This site poses a problem of nonpolar fit. The target, a polyketide cyclase from Pseudomonadota, offers methionines, isoleucines and other greasy side chains interspersed with acids and glutamines, and a nanobody must cover the former without stranding the latter away from water. All structures and outcomes here are computed rather than measured, and may be mistaken.

Target: MGNMNLKIQRDFDFPIARVWDVLGDFGNIGWGAPGIQVDQIGTGPGMTRRLHMPGMEPIDEVLEAIDHSARRFSYTIPRGMPMPITNYRAEVELESLGDDRCRVHWGAVGDATGDFTGEQAAEILNGAYAQMLDALNAHLSQG

Starting nanobody: EVQLVESGGGLVQAGGSLRLSCVASGIGAGLGSVAWYRQPPGNERDWVATIYGDNTIYADSVKGRFTVSRDNAKNTLYLQMNSLEPEDTATYYCWDYGRIIWGQGTLVTVSS

A model of the two together, with the target as the first chain:
């Protein structure tokens, strides 16, 4: 009941280009969603990464826009959102902190429905995003 | 590999209680934002309860009867179900929001 608005950031001790090589490859989410079958449908803006969910409708994450020079992209989840949120839209942008460090900004908005308030939805997703960013750091550390 | 495994389901009479467990393996630190869902026979999967940080939230249909909790030392999510009713009959699944994985489910049957 109300708007969900989430903003999180995380500093990484890696060059911005290395972090962008991972995040800017929208169809490759295996670093953050291990054990989930993911299909890439299309390329560039409008493409979908479809996360298959046994016994349920798949989660479709659709790339809205991507700017490789600005290291920013946005996406929506028009189908399969696994909590009662409609009109979900997220944006990821990288900020350089020098040659060997960068900051990932991850923001999202949407309309919480059902038994969730916007604040509750944001808090749940904040925890999920933090875990995703931990997975990103672990992935970068291996290679 | 990360896996979630539910257990504790079974047959119980109306008014009874069950405790479900969901054990996560292949994870380092404890559980983050996690939830229970259930899928009644012939129906879609419905949200039951979520635990995030030090907070919990429940679907209206289970408030006051179900309690979600977790034990970080065991990487285990629990669902204590009291005052069970026949409409609670379902396969119960755990869900990890950050790791985007489901368990395989445990069947709960509540007889009248």

Numbering is sequential along each chain, not by an antibody scheme. Mutations are always in the binder, and each round is compared with the template, the best design so far.

Round one changes Ile57 to Ser, Asp96 to Ser and Gly98 to Tyr. All three originals make only glancing contact: CDR2's Ile57 near the target's Phe116, CDR3's Asp96 and Gly98 near its Gln131. The affinity prediction is a steep decline from the template. No reliable pose emerges; perhaps tyrosine is too big for glycine's place beside the target helix.

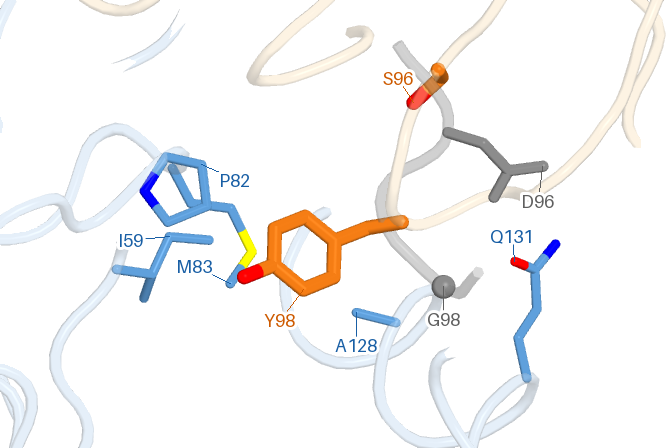
Gly98 to Tyr and Asp96 to Ser near target Ala128 and Gln131, with old side chains gray, new ones orange and target residues blue. These views use one predicted model apiece and draw its polar contacts as dashes; the discussion ignores those that don't recur across predictions.

Round two tries Tyr52 to Phe, Ala59 to Asn and Arg99 to Leu. Tyr52, in CDR2, lies against the target's Glu123 and Ile124, while the others skim its Asp115 and Gln131, respectively. This binder is predicted to stick worse than the template. Phe52 keeps the ring contacts and adds target Gln120, and the others stay peripheral. The missing hydroxyl may matter, but the contacts don't explain the drop.

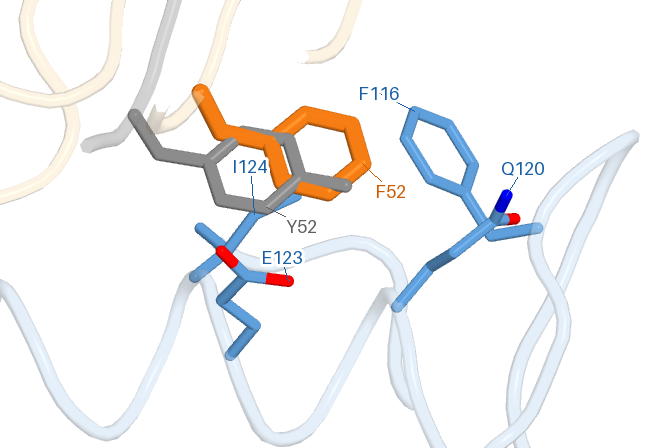
Tyr52 to Phe beside target Gln120, Glu123 and Ile124.

Round three combines Tyr52 to Phe with Asn55 to Val and Tyr97 to Lys. Asn55 grazes the target's Glu123, and CDR3's Tyr97 rests on its Met83 and Ile124. In the model, the set hurts binding badly. The binder cannot be placed with confidence, plausibly because a charged amine replaces a ring between two nonpolar side chains.

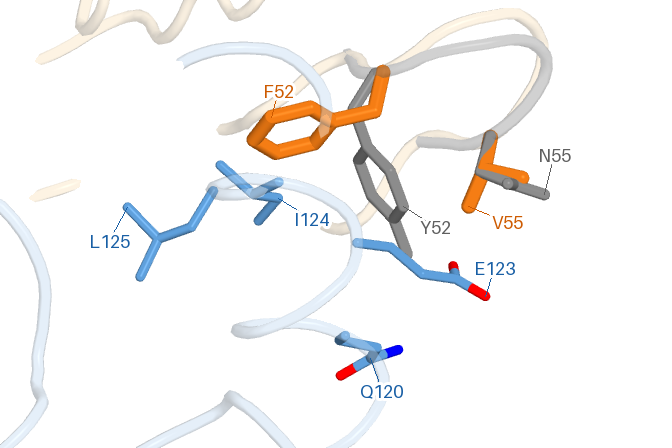
Tyr52 to Phe and Asn55 to Val, laid onto the template's pose near target Glu123 and Ile124.

Round four changes Ser33 to Thr, Ile57 to Tyr and Trp95 to Arg. CDR1's Ser33 hydrogen-bonds to the backbone of target Ile124, Ile57 is marginal, and CDR3's Trp95 covers the target's Met53 and Pro82. Predicted affinity falls far below the template's. With no trustworthy pose, one can only suspect that arginine is a poor substitute for indole on that greasy patch.

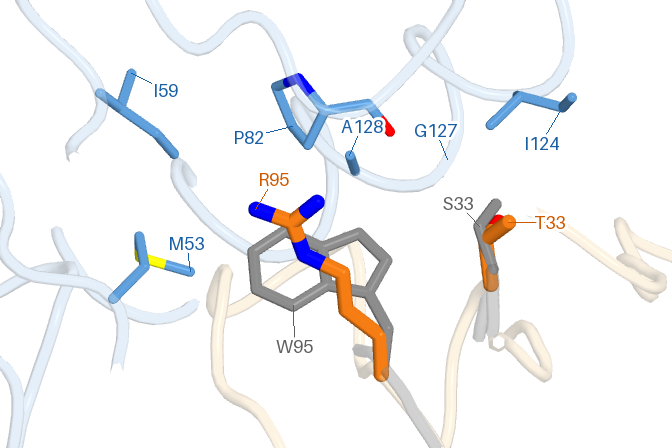
Ser33 to Thr and Trp95 to Arg, laid onto the template's pose near target Met53, Pro82 and Ile124.

Round five takes Tyr52 to Phe, Ile57 to Val and Ile100 to Phe. Alongside the two CDR2 sites already described, this alters a CDR3 residue nestled against the target's Leu51 and Met132. The variant is expected to stick much worse. Phe100 keeps target Leu51 but trades Met132 for Ile59, suggesting that the ring sits differently. Val57 settles on the target's Asp115 and Phe116, and binder Lys63 gains a salt bridge to that aspartate, without rescuing the design.

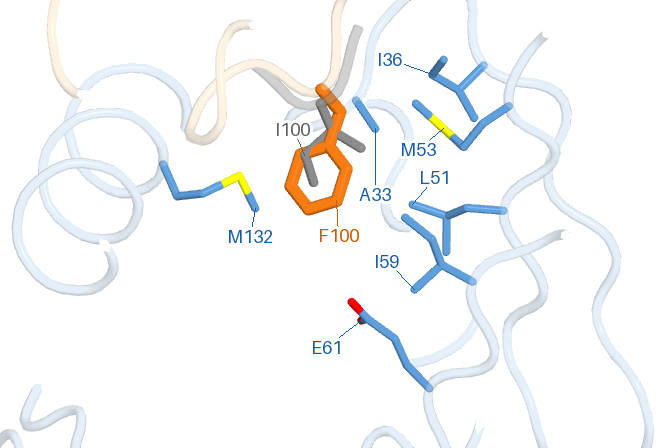
Ile100 to Phe among target Leu51, Ile59 and Met132.

Round six has Val34 to Ala, Tyr52 to Phe and Ile100 to Lys. Val34 has no steady target contact, whereas Tyr52 holds the target's Glu123 and Ile124, and Ile100 its Leu51 and Met132. The computed effect on binding is severely harmful. Ala34 stays out of contact, and Lys100 loses both partners, touching target Ile59 instead. A charged tip probably suits this hydrophobic recess poorly.

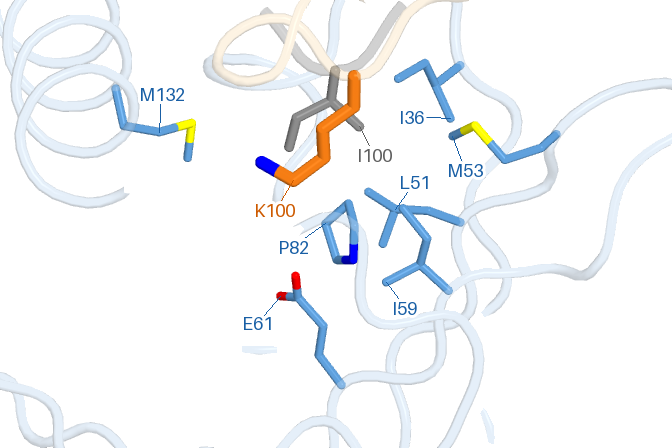
Ile100 to Lys near target Leu51, Ile59 and Met132.

Round seven changes Ser33 to Ile, Thr50 to Ile and Tyr52 to Gln. All three originals touch the target's Ile124, the serine through its backbone. The prediction is a large decline in affinity. No convincing pose is found; adding bulk at two sites while removing a ring may spoil the fit around that isoleucine.

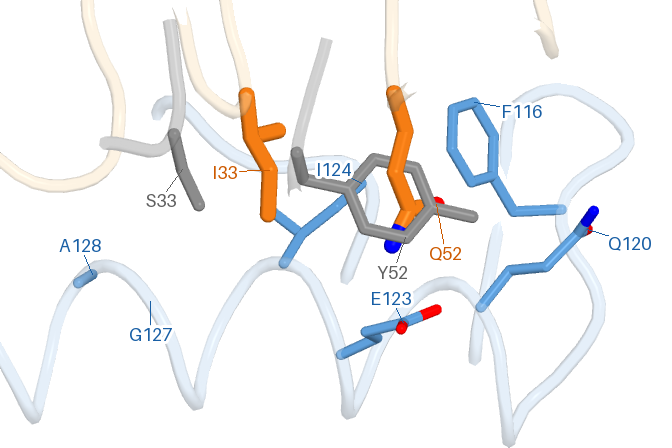
Tyr52 to Gln and Ser33 to Ile around target Glu123, Ile124 and Gly127.

Round eight tries Ile57 to Asn, Arg99 to Ser and Ile100 to Val. The first two originals lie at the fringe, while Ile100 meets target Leu51 and Met132. The modelled binder holds on far less well than the template. Asn57 hydrogen-bonds to the backbone of target Asp115, and binder Tyr52 and Asn55 gain hydrogen bonds too. However, Val100 swaps its partners for target Met53, and binder Tyr37 loses its bond to the backbone of target Pro82. The extra polar contacts apparently cannot offset these losses.

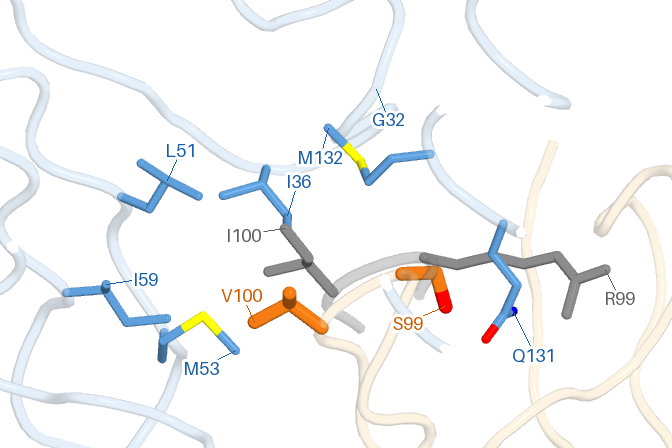
Ile100 to Val and Arg99 to Ser near target Leu51, Met53, Gln131 and Met132.

Round nine changes Tyr58 to Phe, Tyr97 to Asp and Ile100 to Thr. Tyr58 just brushes the target's Asp115; the other two cover its Met83, Ile124, Leu51 and Met132. Binding is predicted to suffer greatly. The pose is unresolved, and making two hydrophobic contacts smaller and more polar is a likely cause.

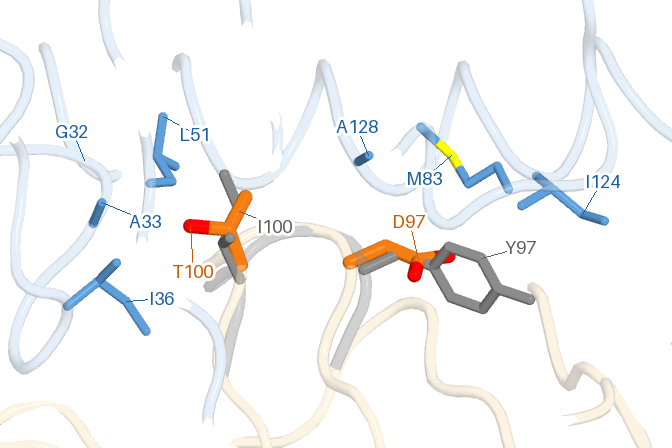
Ile100 to Thr and Tyr97 to Asp near target Leu51, Met83 and Ile124.

Round ten takes Gly32 to His, Ser33 to Val and Tyr58 to Arg. Binder Gly32 skims target Gln131, Ser33 bonds to the backbone of target Ile124, and Tyr58 is peripheral. Predicted affinity improves on the template, and all three mutations carry forward. His32 now leans on the target's Gln131 and Val33 on its Ile124 and Gly127, while Arg58 stays marginal. Binder Asp60 gains a backbone hydrogen bond to target Asp115, though Trp95 loses target Met53. Fuller coverage of the helix may outweigh serine's lost bond, but no mutation is isolated.

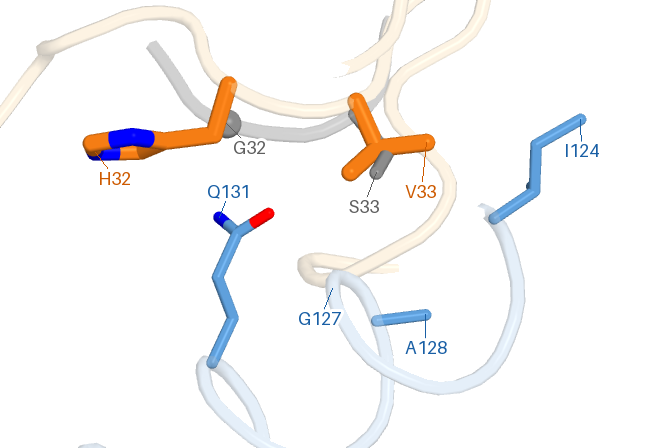
Ser33 to Val and Gly32 to His along target Ile124, Gly127 and Gln131.

Round eleven changes Tyr52 to Ala, Arg58 to Leu and Ile100 to Ala. In this template Tyr52 spans the target's Gln120, Glu123 and Ile124, Arg58 grazes its Asp115, and Ile100 meets its Ile36, Leu51 and Met132. The binder is predicted to stick much worse. No dependable pose results, probably because two methyl groups cannot replace so much buried surface.

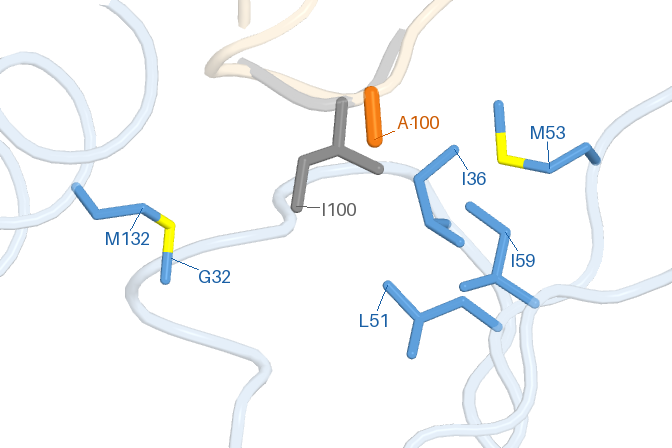
Ile100 to Ala among target Ile36, Leu51 and Met132.

Round twelve tries Tyr52 to Arg, Gly98 to Ser and Ile100 to Asn. Tyr52 and Ile100 hold the contacts just described, and Gly98 hovers near target Ala128. The computed cost to binding is large. The binder shifts: Arg52 and Ser98 bond to the backbones of target Met81 and Pro82, respectively, Asn100 only skims target Gln131, and binder Val33, Arg45 and Trp47 lose contacts. The polar replacements seem unable to maintain the original seating.

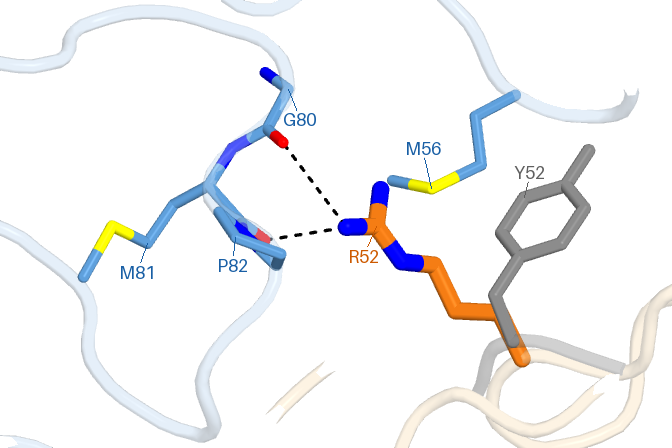
Tyr52 to Arg near target Met81 and Pro82, with the old binder laid onto the new pose.

Round thirteen has Val33 to Leu, Asn55 to Lys and Tyr97 to Asp. Val33 sits on the target's Ile124 and Gly127, Asn55 borders its Glu123, and Tyr97 covers its Met83 and Ile124. Modelled affinity declines sharply. The placement is uncertain, but this again puts a charge where Tyr97 covered nonpolar surface, and leucine may crowd the helix.

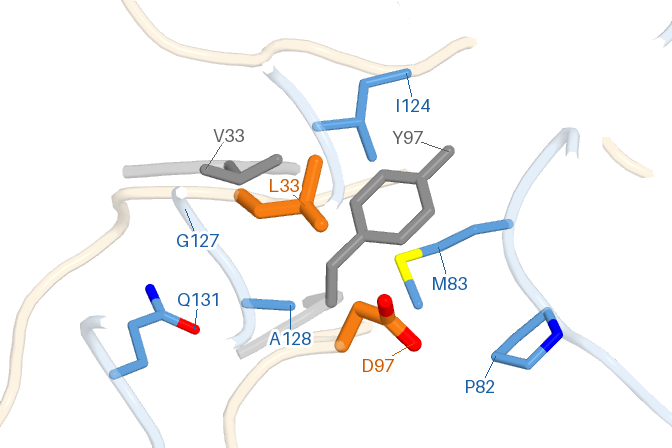
Tyr97 to Asp and Val33 to Leu near target Met83, Ile124 and Gly127.

Round fourteen changes Ala59 to Leu, Asp96 to Trp and Gly98 to Asn. The originals touch lightly, Ala59 at target Asp115 and the others around target Gln131. This binder is expected to hold far more weakly. It has no credible pose; light contact need not mean spare room, and the larger residues may crowd CDR3.

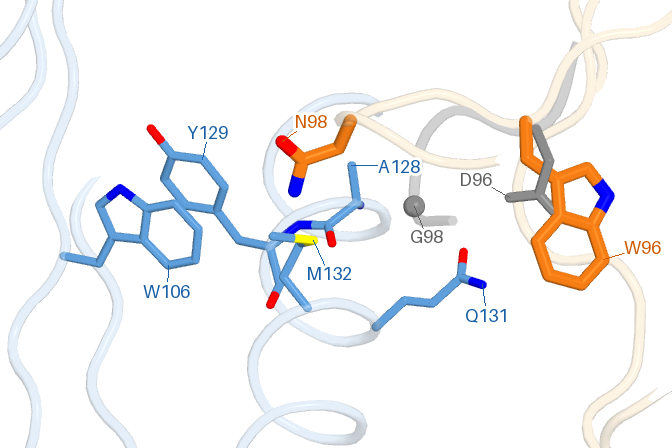
Gly98 to Asn and Asp96 to Trp, laid onto the template's pose near target Ala128, Gln131 and Met132.

Round fifteen takes Ile57 to Leu, Arg58 to Thr and Gly98 to Ala. Ile57 now rests on the target's Asp115 and Phe116, Arg58 grazes that aspartate, and Gly98 skims its Ala128 and Gln131. The set is predicted to help binding and becomes the template. Leu57 moves to target Gln120, Thr58 makes no steady contact, Ala98 fits against target Ala128 and Gln131, and binder Trp95 regains target Met53. A methyl may fill a gap unsuited to larger or polar groups, though credit belongs to the set.

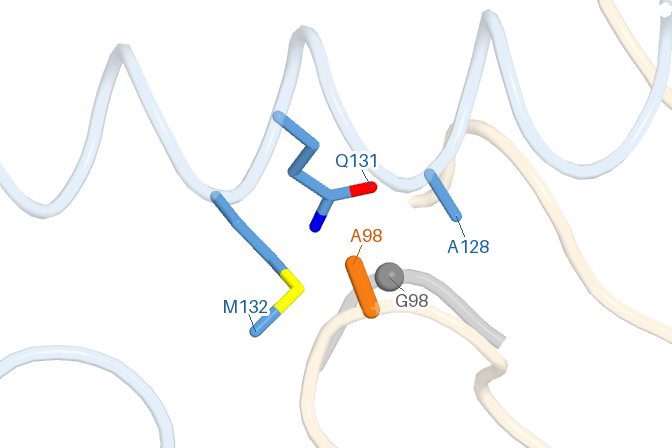
Gly98 to Ala beside target Ala128, Gln131 and Met132.

Round sixteen changes Tyr52 to Asp, Leu57 to Ile and Arg99 to Ser. Tyr52 here hydrogen-bonds to the target's Glu123 while covering its Ile124, Leu57 touches its Gln120, and Arg99 is peripheral. Predicted affinity drops far below the template's. No pose is well supported; aspartate removes the ring and would probably repel that glutamate.

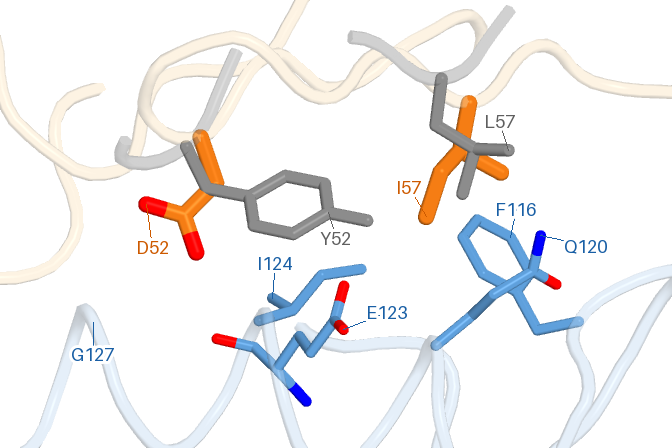
Tyr52 to Asp and Leu57 to Ile near target Gln120, Glu123 and Ile124.

The best design overall comes from round fifteen and carries His32, Val33, Leu57, Thr58 and Ala98. It has a confidently modelled interface and better predicted binding than the start.

Its sequence: EVQLVESGGGLVQAGGSLRLSCVASGIGAGLHVVAWYRQPPGNERDWVATIYGDNTLTADSVKGRFTVSRDNAKNTLYLQMNSLEPEDTATYYCWDYARIIWGQGTLVTVSS

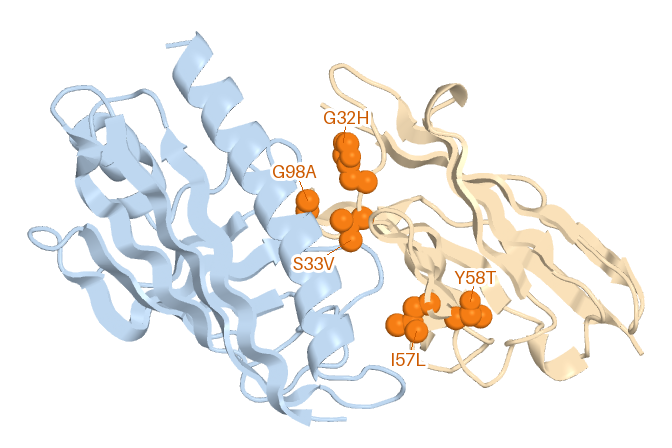
The whole final complex, target pale blue and binder pale orange, with side chains that differ from the start as orange spheres.

The predictions favor a binder that keeps its hydrophobic core contacts: Tyr52 on the target's Glu123 and Ile124, Trp95 on its Met53 and Pro82, Tyr97 on its Met83 and Ile124, and Ile100 against its Ile36 and Leu51. Framework residues Tyr37, Arg45, Trp47 and Trp102, never mutated here, complete the interface at the target's Pro82, Met56, Phe116 and Met53.

Along the target helix, the favored combination is compact, nonpolar Val33 and Ala98, flanked by His32 and Leu57. Fit appears exacting, since sets with Thr, Ile or Leu at binder position 33, or Tyr, Ser or Asn at 98, all fare far worse. The predictions argue against charges at the binder's aromatic positions, replacing Ile100, or trading nonpolar coverage for peripheral hydrogen bonds. Because mutations always came in groups, each preference remains an inference.